User: The target is an archaeal acyltransferase.

Target sequence: MNRVSKEYNDFCIIVGKPKIADNVWIGYFTLLDGSGGLIVEENVSISSGAQIITHSTHVRTVRESKFINGRKNDKDVLHAPVKIERGCFIGSNAVVLMGVTIGHHSIIGAGTVVTKDVPPYSMVTGVPGKVTGSSKKFLKNDSKD

Starting binder: MEVRVESKEEALAFMREFARENTQGQRMLRHLRQALALADGAPVIAFFRDDSGERYRLHVPAQ

In silico complex, binder last:
Amino acid sequence: MNRVSKEYNDFCIIVGKPKIADNVWIGYFTLLDGSGGLIVEENVSISSGAQIITHSTHVRTVRESKFINGRKNDKDVLHAPVKIERGCFIGSNAVVLMGVTIGHHSIIGAGTVVTKDVPPYSMVTGVPGKVTGSSKKFLKNDSKD
Amino acid sequence: MEVRVESKEEALAFMREFARENTQGQRMLRHLRQALALADGAPVIAFFRDDSGERYRLHVPAQ
Repeated sequence: MNRVSKEYNDFCIIVGKPKIADNVWIGYFTLLDGSGGLIVEENVSISSGAQIITHSTHVRTVRESKFINGRKNDKDVLHAPVKIERGCFIGSNAVVLMGVTIGHHSIIGAGTVVTKDVPPYSMVTGVPGKVTGSSKKFLKNDSKD
Repeated sequence: MEVRVESKEEALAFMREFARENTQGQRMLRHLRQALALADGAPVIAFFRDDSGERYRLHVPAQ
């Protein structure tokens, strides 16, 4: 179904200023972190509870460098953008980590943790996410394949 | 309804009051806490609805 507007469902939270195209569904209790750059292309569906992450403080923490008096070592806060290309489905409670591009027409299974780029037309499941199939089996173009 | 606060502390105070009066409030308060911690000073917009159906947009500015 082609939608001309964004659907921000109850209890979704937007951080920073992501670029979200029209005809996008953003489900209940989602978190979209745009602080490291987030692009969500048209016809994307982000299911309830999913989290899109574009930064991390793990280096600052492991180095014990951040605590005293604020941000003396903010260079240890990592930012890396996420791009979710057109026609992707992000399953319930999935997590997409920073720096990942999800190729168009891909399906991310519920509860999946996506840690690296996903080729177009993929099905990705698990923790960490692995390509476990193709989304092409859902295409209805039997007369012209 | 647009709700604009000046800090994450004010955002949390607002949501604690919301949580005392609304069915999903404790879940939303936890979600907002996690988002504010993740945001690390970046601005935040939270979308939610009270039990009467009124829609809210809570704006937390950059810190």

Reply: Every structure here is computed, and every effect on binding is a prediction rather than a measurement.

User: Does His31→Ala in the binder reduce binding to the target?

Reply: Yes, predicted binding drops sharply. His31 hydrogen-bonds to the target backbone at Phe11 and Thr30 and rests against target Ile13 and Phe29. Alanine only grazes Ile13, which also loses contact with binder Leu32 and Ala46. A methyl group seems too small for this site, so the starting design remains the incumbent.

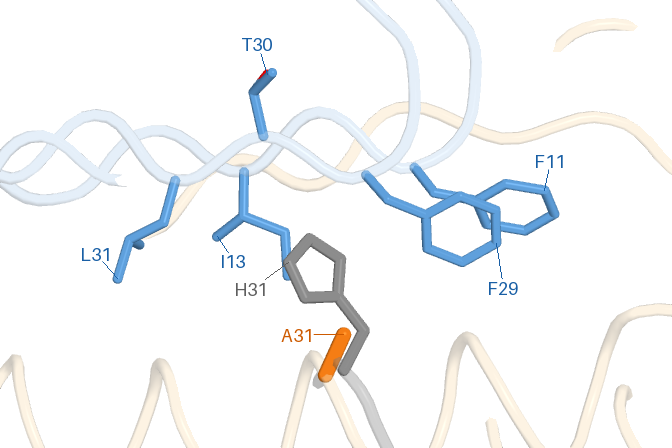
His31→Ala, with the old side chain gray, the new one orange, and target Phe11, Ile13, Phe29 and Thr30 blue. The close-ups each come from a single predicted structure, whose polar contacts are dashed; the text counts only contacts that most of the models share.

User: Is Leu38→Val + Ala39→Tyr + Ala46→Tyr + Arg49→Tyr deleterious to binding?

Reply: Yes, severely so in the prediction, and it is discarded. No reliable bound arrangement emerges. Tyrosines may crowd the places where alanines meet target Val15 and Ile13, and tyrosine cannot reproduce Arg49's salt bridge to target Asp10.

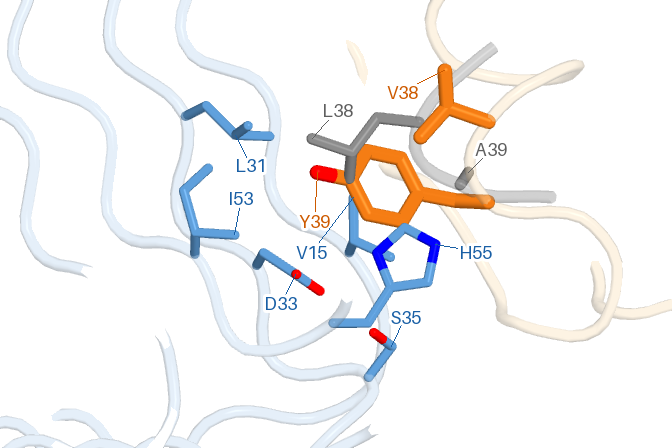
Ala39→Tyr and Leu38→Val near target Val15, Asp33 and His55.

User: How is binding affected by Leu32→Val + Pro43→Arg + Ala46→Glu + Phe47→Leu?

Reply: Very negatively, as predicted, so the incumbent stays. The binder's placement is too uncertain to read new contacts. Glutamate may put a charge against nonpolar target Ile13, while leucine removes the ring that lies on target Tyr8, Cys12 and Ile14.

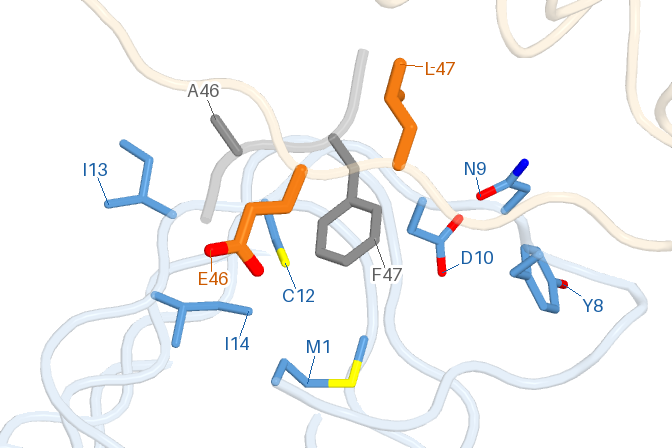
Phe47→Leu and Ala46→Glu near target Tyr8, Cys12, Ile13 and Ile14.

User: Describe how the Arg27→Tyr + Leu38→Gly + Pro43→Ala + Arg49→Gln variant binds compared with the incumbent.

Reply: It is predicted to bind about equally and is not adopted. Glycine gives up most of leucine's contact with target Asp33 and His55, and Gln49 trades the salt bridge to target Asp10 for a hydrogen bond. Gains may compensate: Tyr27 reaches target Phe11, and binder Arg55 pairs with target Glu7.

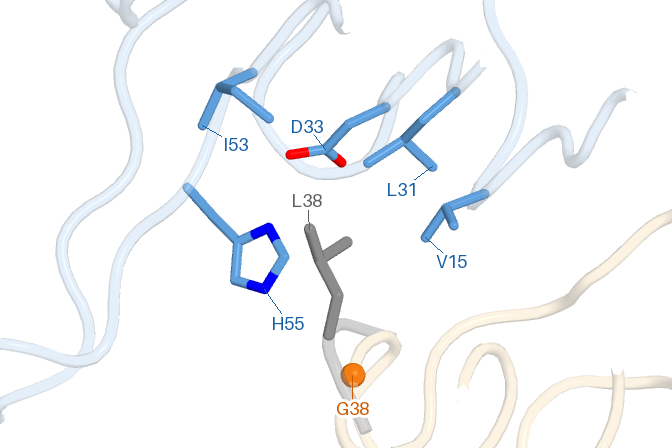
Leu38→Gly beside target Asp33 and His55.

User: Might the Leu38→Phe variant be expected to bind more poorly?

Reply: No; it is expected to bind better and becomes the incumbent. Phenylalanine keeps the contacts with target Asp33 and His55 and extends to target Val15, Leu31 and Ile53. The ring probably fills a hydrophobic patch that leucine leaves uncovered.

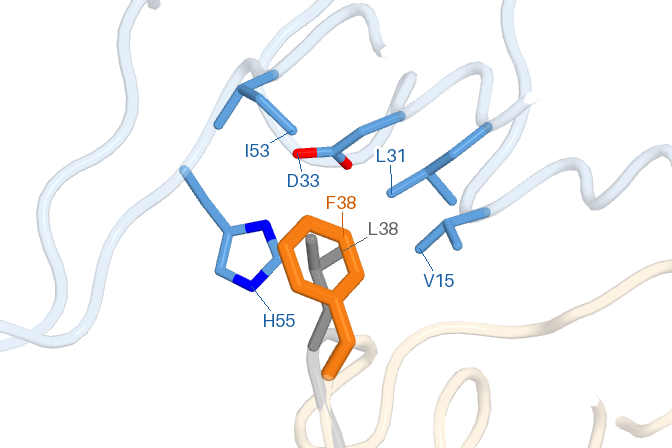
Leu38→Phe among target Val15, Leu31, Asp33, Ile53 and His55.

User: Does Phe18→Trp + Ile45→Thr + Phe47→Asn + Glu54→Gln reduce binding?

Reply: No, predicted binding increases, and all four carry forward. Asn47 loses the ring's packing but adds a hydrogen bond to the backbone of target Cys12. Thr45 preserves backbone pairing with target Ile14, Trp18 brushes target Phe11, and Gln54 makes no lasting contact. No single replacement can be credited.

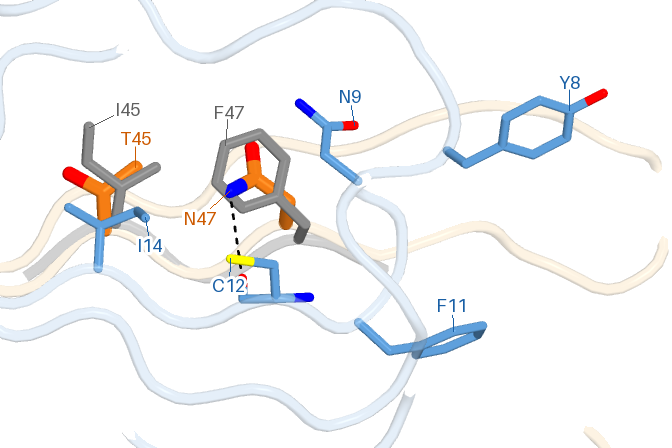
Phe47→Asn and Ile45→Thr along target Phe11, Cys12 and Ile14.

User: Is Arg55→Val deleterious to binding?

Reply: No, it is predicted to be neutral, and Arg55 stays. Valine loses a salt bridge to target Asp10, suggesting that this charge pair contributes little.

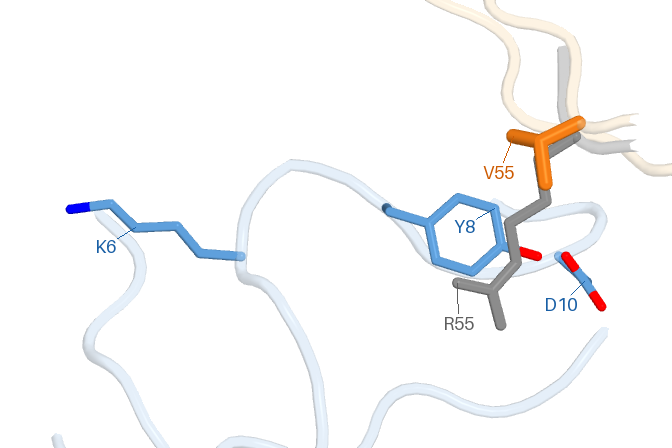
Arg55→Val near target Lys6, Tyr8 and Asp10.

User: How is binding affected by His31→Phe?

Reply: Hardly at all in the prediction, so the incumbent stands. Phenylalanine forfeits histidine's hydrogen bonds to the target backbone but still covers target Ile13, Phe29 and Thr30, and adds target Leu31. Nonpolar contact apparently makes up for the lost bonds, as it cannot with alanine.

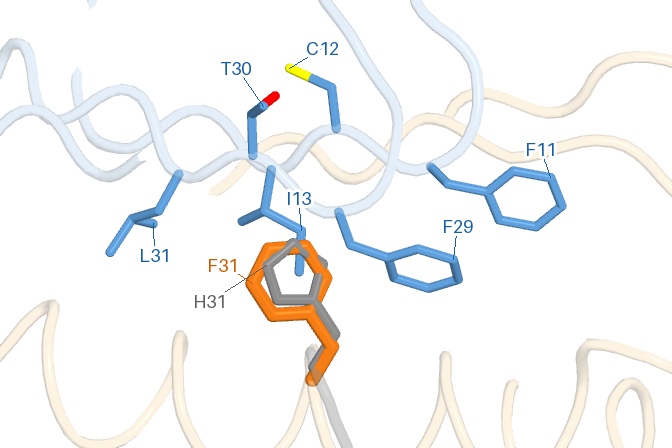
His31→Phe against target Ile13, Phe29, Thr30 and Leu31.

User: Describe how Thr23→Ser + Gln26→Glu + His31→Phe + Asn47→Phe compares with the incumbent.

Reply: It is predicted to bind more tightly and takes over. Phe47 regains contact with target Tyr8, Cys12 and Ile14, while Phe31 again exchanges hydrogen bonds for packing. Ser23 and Glu26 have no persistent target partner. The restored ring is a plausible contributor, since Phe31 alone is neutral, but its effect is not isolated.

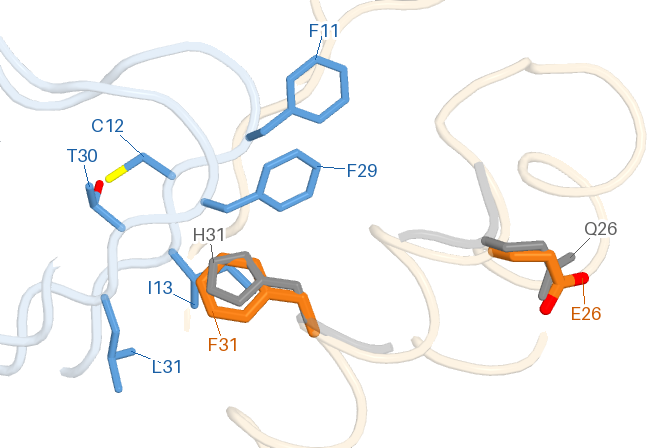
His31→Phe and Gln26→Glu, with target Ile13, Phe29, Thr30 and Leu31.

User: Might Phe31→Leu + Phe38→Tyr + Pro43→Lys + Arg55→Gly bind more poorly?

Reply: Yes, much poorer binding is expected, and it is dropped. Leu31 retains only target Phe29, and binder Met28, Leu32 and Ala46 all lose target Ile13. Gly55 removes a salt bridge. These losses may outweigh Tyr38's new hydrogen bond to target Asp33 and Lys43's contact with target Lys17.

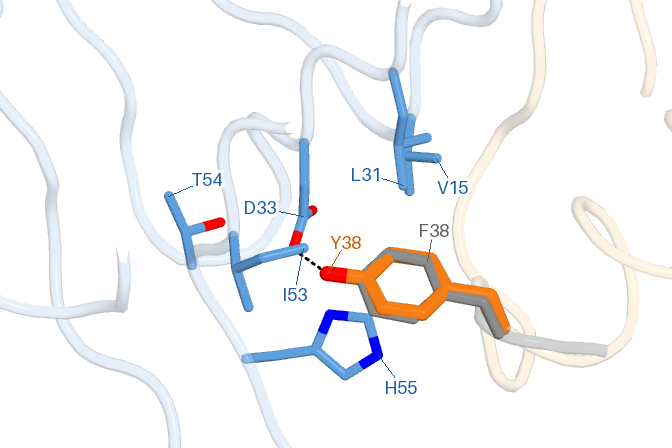
Phe38→Tyr among target Val15, Leu31, Asp33, Ile53 and His55.

User: Does Trp18→Phe + Ser23→Thr + Gln24→Met + Phe47→Asn reduce binding?

Reply: Yes, predicted binding falls, so the incumbent stays. Asn47 loses target Tyr8 and Ile14, and Phe18 no longer brushes target Phe11, although Met24 gains target Phe29. Asn47 also appears in an earlier improvement, so its effect may depend on, or be masked by, the accompanying replacements.

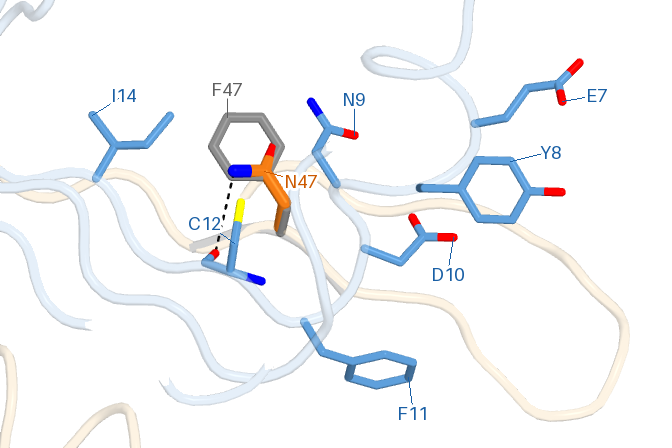
Phe47→Asn near target Tyr8, Cys12 and Ile14.

User: Is Phe38→Thr + Asp40→Glu + Thr45→Val + Phe47→Tyr deleterious?

Reply: Yes, it is predicted to be, and is not kept. Glu40 preserves salt bridges to target Arg60 and Lys72, and Val45 and Tyr47 maintain backbone pairing. The likeliest cost is that small, polar Thr38 vacates the hydrophobic patch, keeping only its backbone hydrogen bond to target His55.

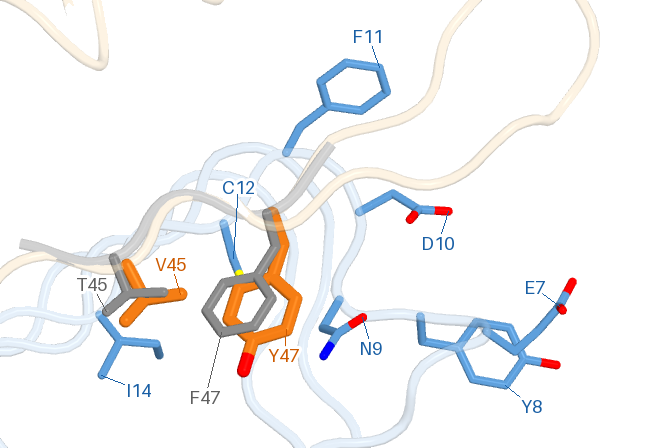
Phe47→Tyr and Thr45→Val along target Asn9, Cys12 and Ile14.

User: How is binding affected by Phe31→Tyr + Phe38→Lys + Val44→Ile + Arg57→Lys?

Reply: Very negatively in the prediction, leaving the incumbent in place. Tyr31 gains hydrogen bonds to the target backbone but loses target Leu31, and Lys38 abandons the ring's packing. Ile44 meets target Val15, while Lys57 has no stable partner. Lost hydrophobic coverage probably matters most.

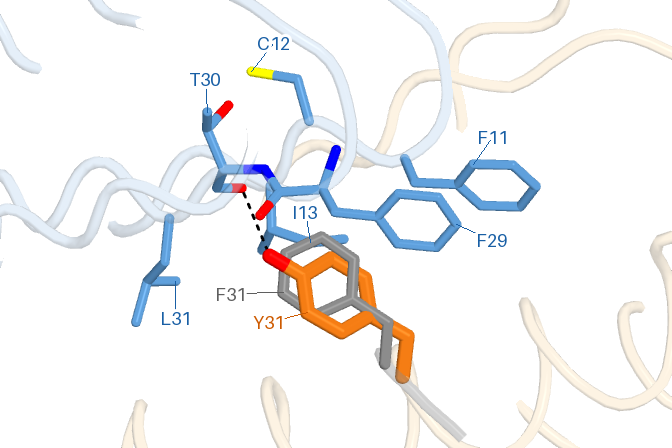
Phe31→Tyr beside target Ile13, Phe29, Thr30 and Leu31.

User: Describe how the Gln24→Met variant binds compared with the incumbent.

Reply: Its predicted binding is about the same, so Gln24 stays. Methionine keeps target Phe11 and adds target Phe29 without evident benefit. This suggests that the earlier loss involving Met24 comes from its companion replacements.

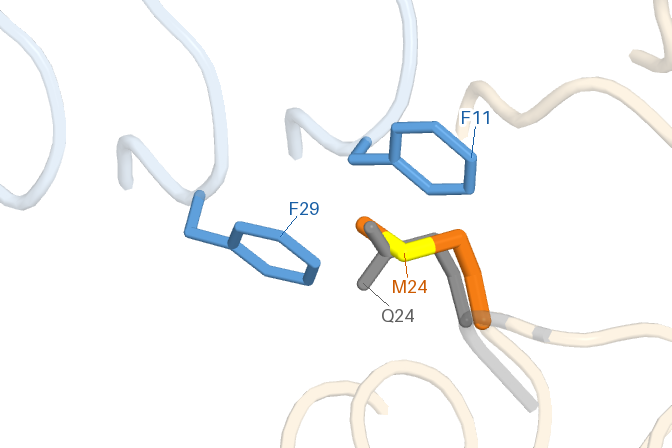
Gln24→Met beside target Phe11 and Phe29.

User: Might Phe38→Lys alone bind more poorly?

Reply: Yes, poorer binding is expected, and Phe38 stays. Lysine keeps the backbone hydrogen bond but lies against only target Leu31. A flexible, charged chain seems a poor cover for this largely nonpolar patch.

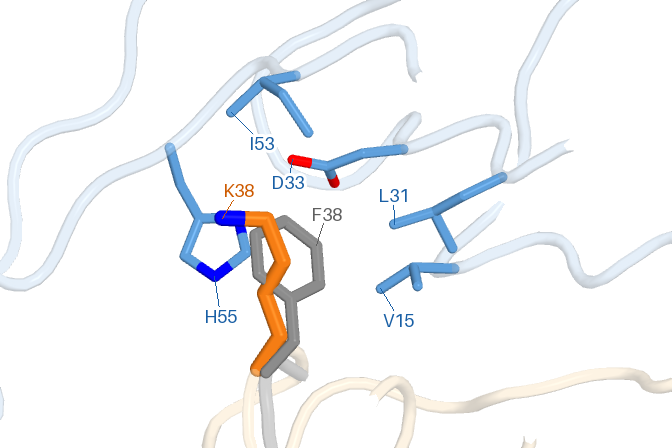
Phe38→Lys among target Val15, Leu31, Asp33, Ile53 and His55.

User: Does Ala46→Asn reduce binding?

Reply: Yes, it reduces predicted binding, so alanine is retained. Both residues touch target Ile13, and the contacts offer no clear explanation. A larger, polar amide may sit poorly against that hydrophobic side chain.

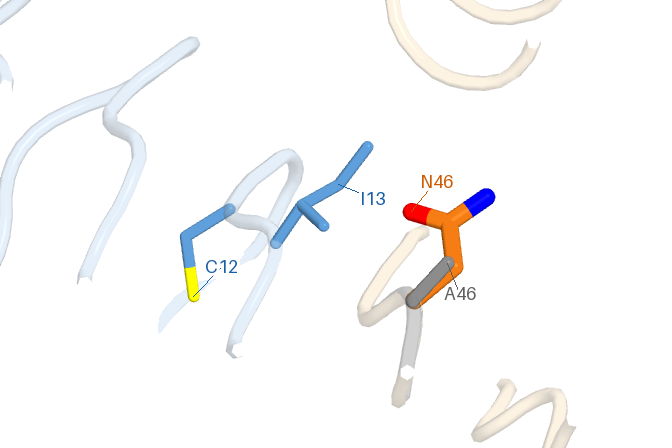
Ala46→Asn beside target Cys12 and Ile13.

User: Is Phe38→Trp deleterious?

Reply: Yes, predicted binding weakens, and the incumbent holds. Tryptophan keeps target Leu31, Ile53 and His55 but loses Val15 and Asp33, while binder Phe47 loses target Tyr8. Shape apparently matters more here than sheer ring size.

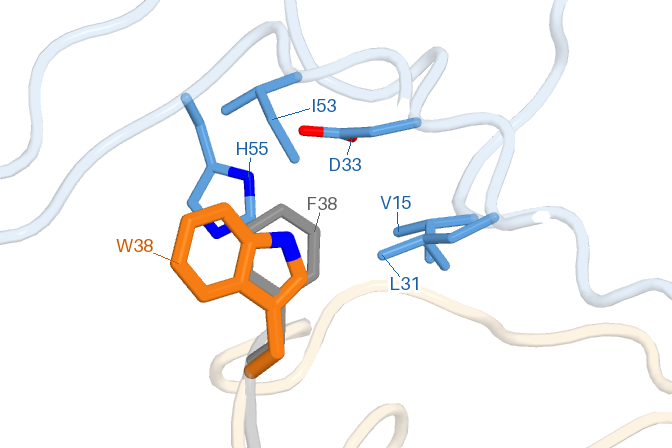
Phe38→Trp among target Val15, Leu31, Asp33, Ile53 and His55.

User: How is binding affected by Asp40→Tyr + Ala46→Glu + Phe47→Val + Arg55→Trp?

Reply: Very negatively, by prediction, and the variant is rejected. Tyr40 loses salt bridges to target Arg60 and Lys72, and Trp55 loses the one to target Asp10. Val47 no longer reaches target Tyr8 or Ile14, and Glu46 sets a charge against target Ile13. Any of these could contribute.

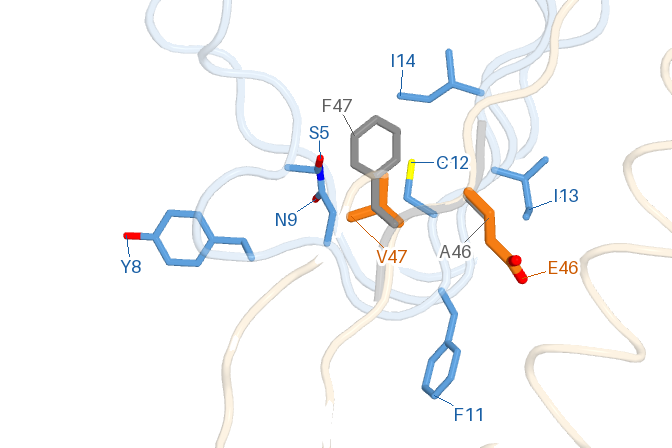
Phe47→Val and Ala46→Glu near target Tyr8, Cys12, Ile13 and Ile14.

User: Which design is best overall, and what does this target want?

Reply: The best carries Phe18→Trp + Thr23→Ser + Gln26→Glu + His31→Phe + Leu38→Phe + Ile45→Thr + Glu54→Gln. It is predicted to bind far better than the start, with a confidently modeled interface.

Final binder: MEVRVESKEEALAFMREWARENSQGERMLRFLRQALAFADGAPVTAFFRDDSGQRYRLHVPAQ

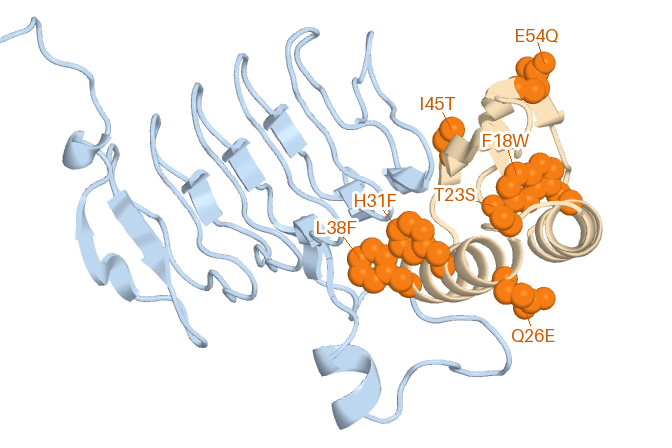
The final complex, with the target pale blue, the binder pale orange and side chains that differ from the start as orange spheres.

The predictions favor a binder helix that covers the target's hydrophobic surface. At binder position 38, phenylalanine spans target Val15, Leu31 and Ile53 and outperforms leucine, lysine and tryptophan. Position 31 favors histidine or phenylalanine over target Ile13 and Phe29, and alanine there is very costly.

Alongside the helix, binder positions 43, 45 and 47 pair with the target backbone. Position 46 favors small, nonpolar alanine over asparagine, and both variants with glutamate there fare badly. Phenylalanine at 47 adds packing, though its support comes only from combined replacements.

Among the charged residues, binder Asp40 meets target Arg60 and Lys72, and binder Arg49 meets target Asp10. Neither is tested alone, and binder Arg55 appears dispensable. Overall, the predictions favor keeping the backbone pairing and well-fitted rings, and avoiding gaps or charges against the target's nonpolar side chains.